Reading substitutions in a minibinder against a bacterial universal stress protein

The target, a bacterial universal stress protein: MADIKRILFATDFSDNSRYALTFAISFAQKYDAMLYVLHVIQQPSYPLGMYAEISFDAMDKFSQSISEAVQKEMQTLKEKDLKGCSKFECLIVHGTPFLEILRTAKEKNVELIVVGTHGRTGLDHVLFGSTAEKVVRRAPCPVLSVRLPGKEFKIA

The starting binder, 66 residues long: MSKEEILEELYEYVKEKDAYLYEDDEFVSISYFSPHSGVFVEIVFNKNDKKALEAALEILKYILEN

The site centres on the target strand from V143 to R147, which pairs with the binder's third strand through backbone hydrogen bonds. The binder's second helix covers a neighbouring, mostly hydrophobic surface that includes target I4, F27, Y31, L112 and L144, with K30 at its edge. All structures here are computer models, and every outcome is a prediction drawn from them, with nothing measured. Each variant is built on, and compared with, the best design so far, which I call the incumbent.

We begin with F40→W in the binder's third strand, where the phenylalanine lies against target R147 and shares a backbone hydrogen bond with it. The model suggests that this hinders recognition of the target. Tryptophan retains both interactions and also reaches target H125, so the contacts don't explain the decline.

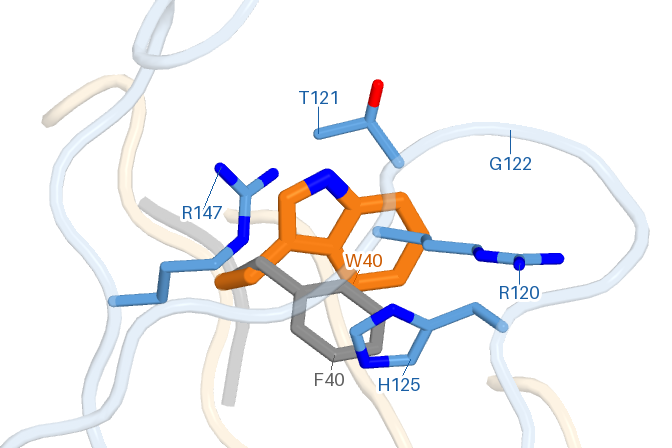
F40→W beside target H125 and R147, with the old side chain gray, the new one orange and target residues blue. Each close-up shows one of several predicted models, with close polar atoms joined by dashes; the description keeps to bonds found in a majority of the models.

Next door, V41→E replaces a valine resting on target F23 and V146. The predicted interaction loses a great deal of strength against the incumbent. The model cannot place this variant reliably, probably because a carboxylate among hydrophobic side chains gives up water without gaining a partner.

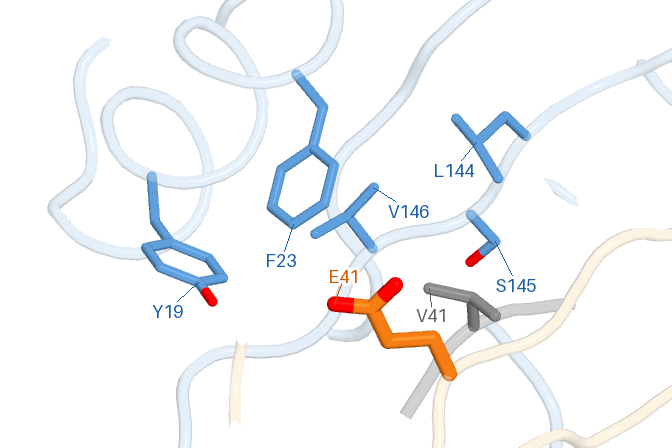
V41→E with target F23, L144 and V146.

V39→A, E54→P and Y62→W come together. In the incumbent, strand residue V39 touches target Y19 and F23, while helix residues E54 and Y62 touch target A2 and target S26, F27 and K30, respectively. Predicted affinity declines. Alanine loses target F23, tryptophan trades K30 for F23, and binder I63 loses target F27. Proline still meets A2 but may strain the helix, and any of the three could be responsible.

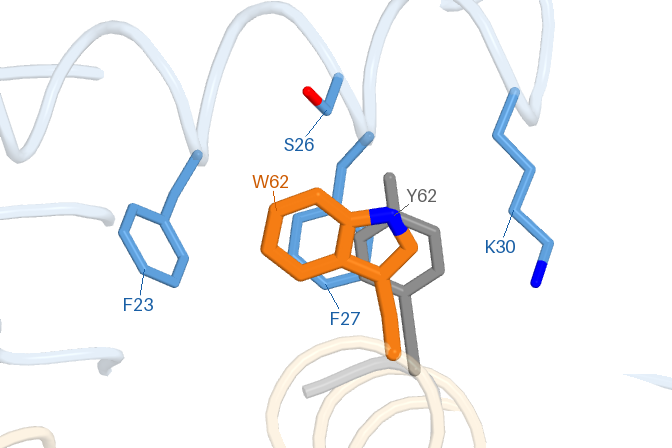
Y62→W with target F23, S26, F27 and K30.

Y62→E alone changes that same tyrosine lying over target S26, F27 and K30. It yields a binder predicted to grip more firmly, and it becomes the incumbent. Glutamate stays against F27 and forms a salt bridge with K30, while binder I59 gains target Y31. A negative charge probably suits this lysine at the edge of the hydrophobic patch.

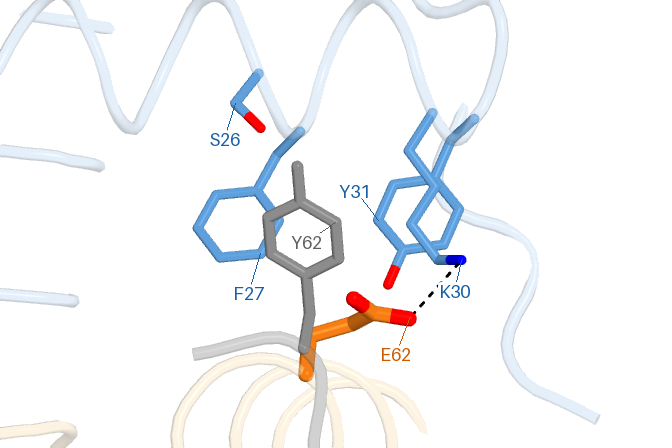
Y62→E with target S26, F27, K30 and Y31.

E42→D, A52→N and I63→L alter the binder's third strand and second helix. The E42 backbone bonds to target S145, A52 sits on target P142, and I63 contacts target F27 and L144. Introduced together, they impair predicted binding. The strand bond survives and leucine adds target F23, but asparagine leaves P142 for target C141 and the P140 backbone, and binder A55 loses target I4. The helix may sit less well, though no single substitution can be blamed.

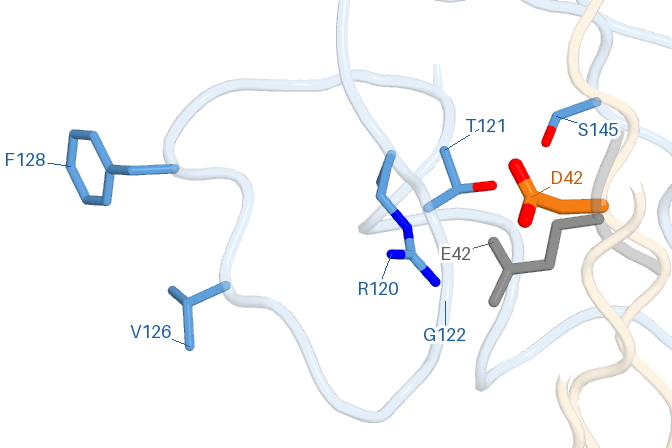
E42→D with target T121, F128 and S145.

Now take S34→L, E58→M and I63→L. S34, in the binder's second strand, has no consistent target contact, E58 in the helix touches target A2 and Y31, and I63 touches target F27 and L144. The prediction comes out better than the incumbent, so all three are carried forward alongside E62. Both leucines reach target F23, and methionine adds target I4 and a backbone hydrogen bond to Y31, although binder V41 loses target V146. Fuller hydrophobic coverage is the likely reason, but the credit belongs to the set.

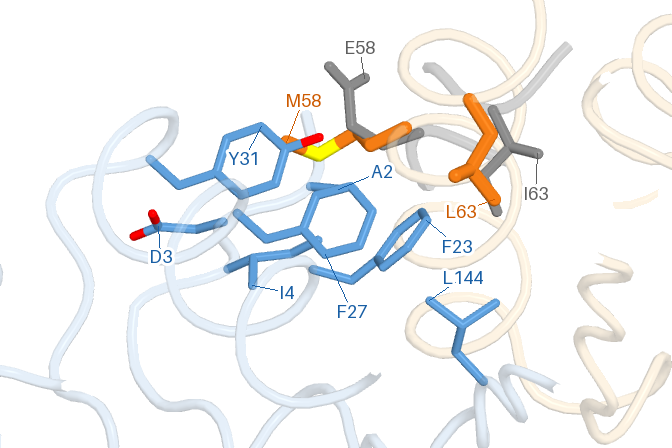
E58→M and I63→L with target I4, F23, F27, Y31 and L144.

V44→T changes a strand residue that touches target V136 and bonds to the V143 backbone. Our model suggests that recognition is unaffected, so the incumbent stays. Threonine preserves both interactions, presumably because it has nearly the same branched shape as valine.

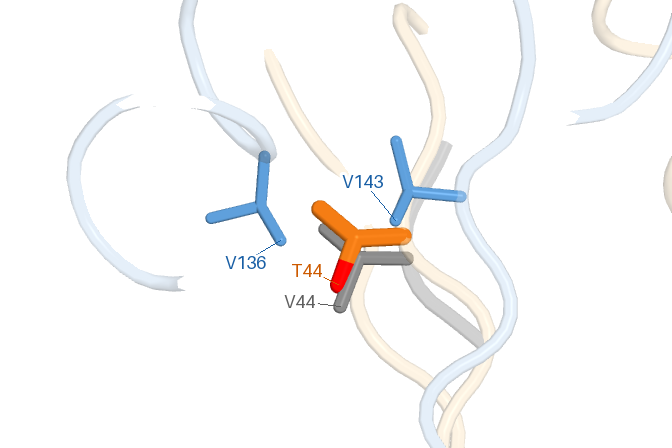
V44→T with target V136 and V143.

L34→I revisits the leucine now resting on target F23. The modelled interaction keeps the incumbent's strength. Isoleucine also meets F23, and binder V41 regains target V146, so either hydrophobic isomer appears to serve.

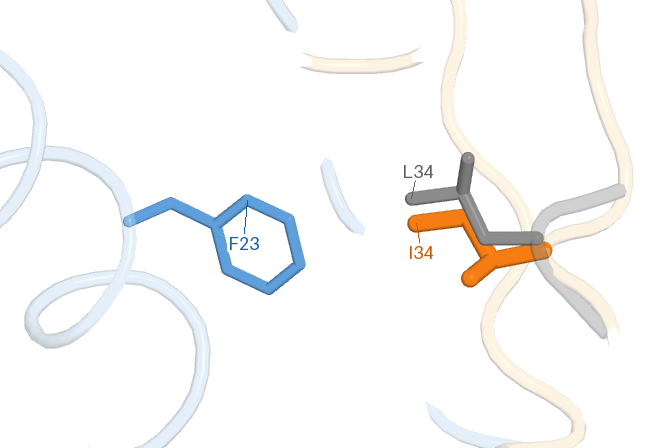
L34→I against target F23.

E54→Q removes the charge from a helix residue touching target A2. Predicted affinity holds steady. Glutamine makes the same contact, which suggests that the charge contributes little here.

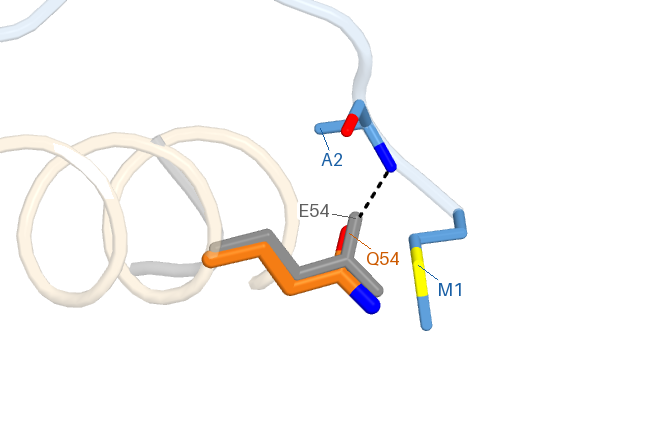
E54→Q near target M1 and A2.

F27→H, F40→W and I43→V are all in the binder's sheet, where the old residues contact target R137, R147 and P142, respectively. The resulting binder is expected to grip about as firmly as the incumbent. Both new rings stay on their arginines, while valine only grazes target P142 through L144. Binder V41 gains target F23 and L144, and binder I59 loses target Y31. Tryptophan's earlier penalty doesn't show here, so it may depend on context or be offset.

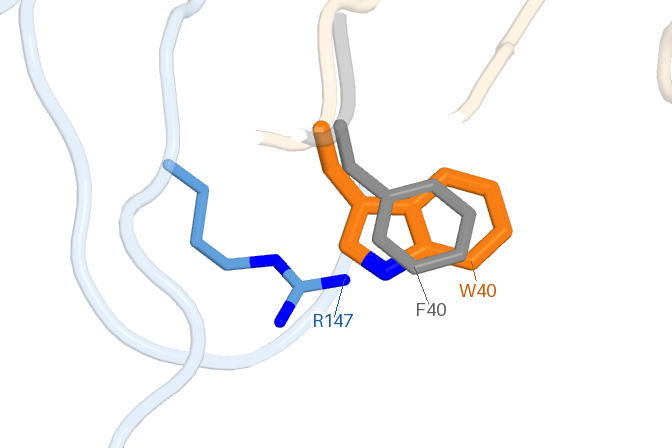
F40→W against target R147.

I43→A cuts back the strand isoleucine that rests on target P142. This severely impairs predicted binding. Alanine only brushes target V143 and L144, and binder I59 again loses target Y31. The valine variant had similar contact losses without the penalty, so I suspect that a branched side chain also supports the binder's strand and its packing against the helix.

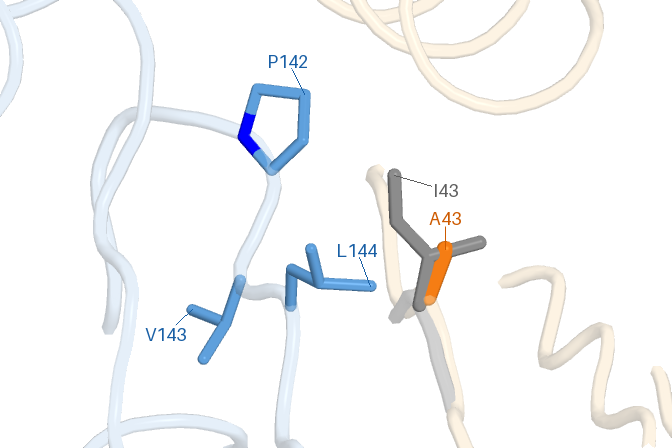
I43→A with target P142, V143 and L144.

F40→W, V41→I and E54→Q are combined next. Binder F40 lies on target R147, V41 only skims target F23 and L144 through V146, and E54 touches target A2. The computed result is equivalent to the incumbent, and the contacts are essentially unchanged. Unlike glutamate, isoleucine keeps position 41 hydrophobic, which probably explains why it is tolerated.

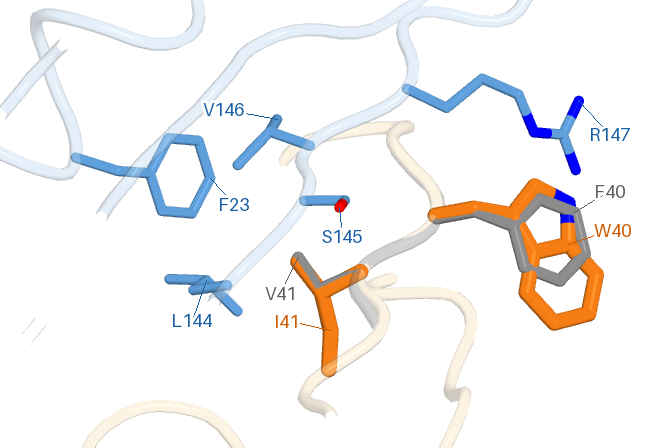
F40→W and V41→I with target F23, V146 and R147.

In the Y22→R, I43→L and F45→W variant, the binder's first strand changes at a tyrosine with no lasting target contact, and its third strand at two residues touching target P142. The model suggests poorer recognition. Arginine finds no steady partner, tryptophan stays on P142, leucine shifts to target L144, and binder I59 loses target Y31. Leucine lacks the beta branch of isoleucine and valine, which might matter, but the other substitutions cloud that reading.

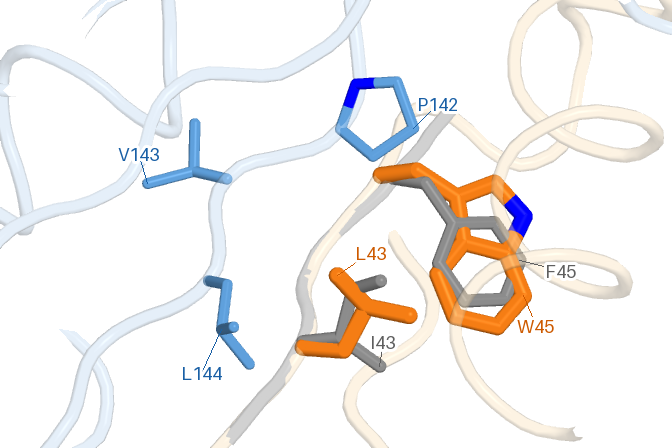
I43→L and F45→W with target P142, V143 and L144.

F40→Y adds a hydroxyl to the ring lying on target R147. The interaction is predicted to match the incumbent's strength. Both the packing and the backbone bond persist, and the hydroxyl seems to add nothing useful.

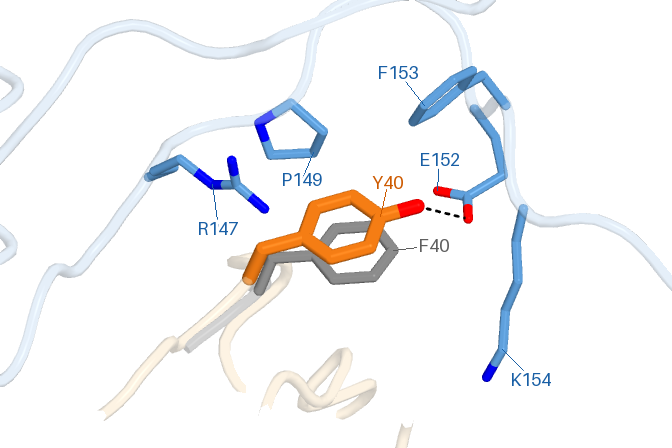
F40→Y with target R147 and P149.

E54→I puts a hydrophobic residue in place of the helix glutamate beside target A2. Computed affinity stays level. Isoleucine touches target M1 as well as A2, while binder M58 loses A2, so the changes may simply cancel.

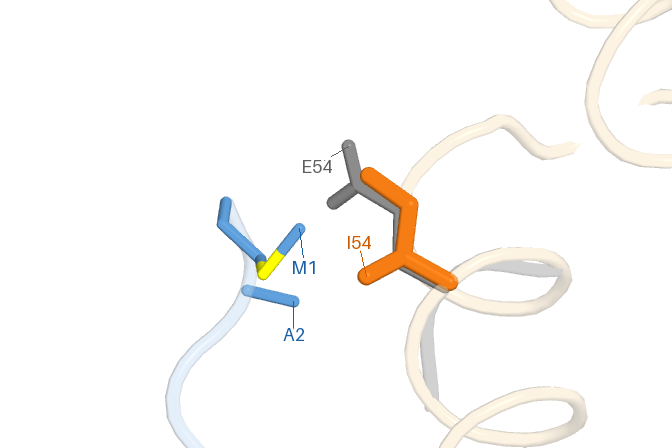
E54→I near target M1 and A2.

Then come E42→L, F45→M and M58→R. In the binder's strand, E42 bonds to the target S145 backbone and F45 touches target P142, while helix residue M58 covers target A2, I4 and Y31. This binder is predicted to grip far less firmly. Leucine keeps the strand bond and adds target F128, and M45 stays on P142. Arginine touches target M1, I4 and Y31 and bonds to the A2 backbone, but the hydrogen bond to Y31 is gone. Charge beside I4 could be costly, though the contacts don't single out a cause.

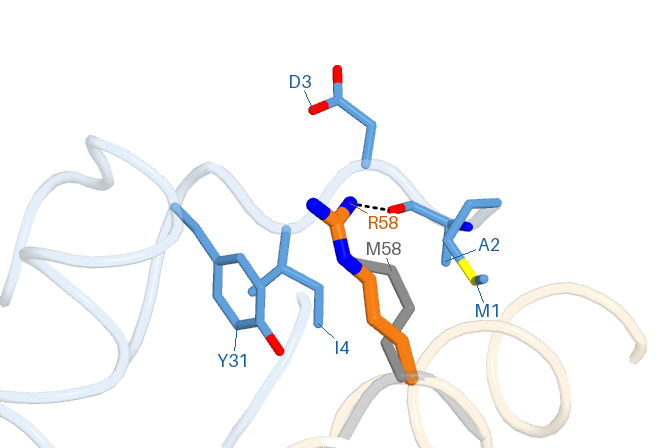
M58→R with target M1, A2, I4 and Y31.

Y20→V shrinks a residue in the binder's first strand that touched target H125 at the start but has no stable contact in the incumbent. It has no real effect on predicted binding. Valine makes no steady contact either, consistent with a peripheral position.

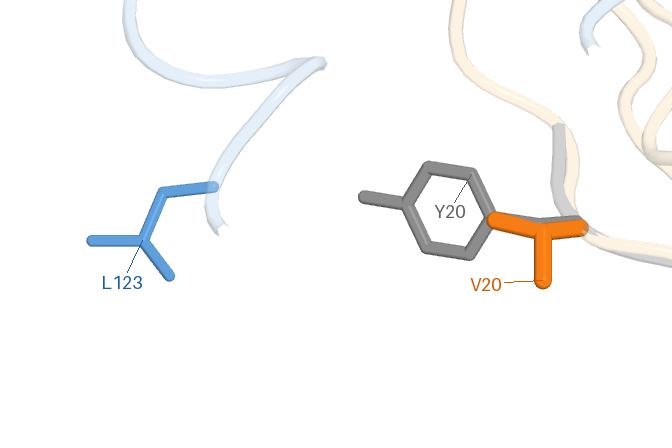
Y20→V near target L123.

S37→D, A52→R and E54→D change a binder loop serine that grazes target Y19 and F23, and helix residues touching target P142 and A2, respectively. The prediction is worse than for the incumbent. D37 gains a backbone hydrogen bond to Y19 and meets F23, and D54 keeps A2. Arginine leaves P142 for target P140 and the A139 backbone, and binder A55 loses target I4. This echoes the asparagine variant and hints that position 52 should stay small, although neither substitution was tested alone.

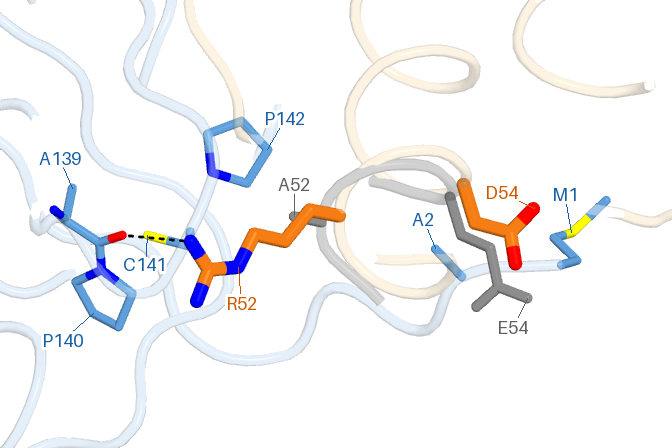
A52→R and E54→D with target A2, A139, P140 and P142.

The best design overall carries S34→L, E58→M, Y62→E and I63→L. It is predicted to bind far better than the start, with a confidently modelled interface.

Its sequence is: MSKEEILEELYEYVKEKDAYLYEDDEFVSISYFLPHSGVFVEIVFNKNDKKALEAALMILKELLEN

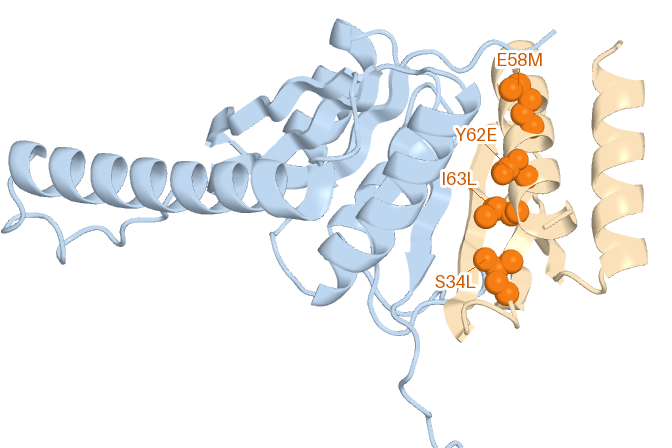
The final complex, with the target pale blue, the binder pale orange and side chains that differ from the start as orange spheres.

For this target, the predictions favor a binder strand whose positions 40, 42 and 44 pair with the backbone of target R147, S145 and V143. Along it, they favor an aromatic at 40, with phenylalanine or tyrosine safer than tryptophan, a hydrophobic residue at 41, and isoleucine or perhaps valine at 43. Valine or threonine serves at 44. Beside the strand, binder D24 and F27 meet target R137 with a salt bridge and ring packing.

They also favor hydrophobic coverage of target I4, F23, F27, Y31 and L144, supplied by binder L34, V39, M58, I59 and L63. Glutamate at 62 is the one gain isolated by a single substitution. It sits against target K30, although the final model shows packing there without the earlier salt bridge. Binder positions 20 and 54 look permissive, with proline and aspartate at 54 unresolved.

The clearest things to avoid are a negative charge at binder position 41 and alanine at 43. Larger polar residues at 52 and arginine at 58 are suspect, on evidence from combined substitutions only. Extra contacts alone are a poor guide, since several variants gain them and are still predicted to bind less well.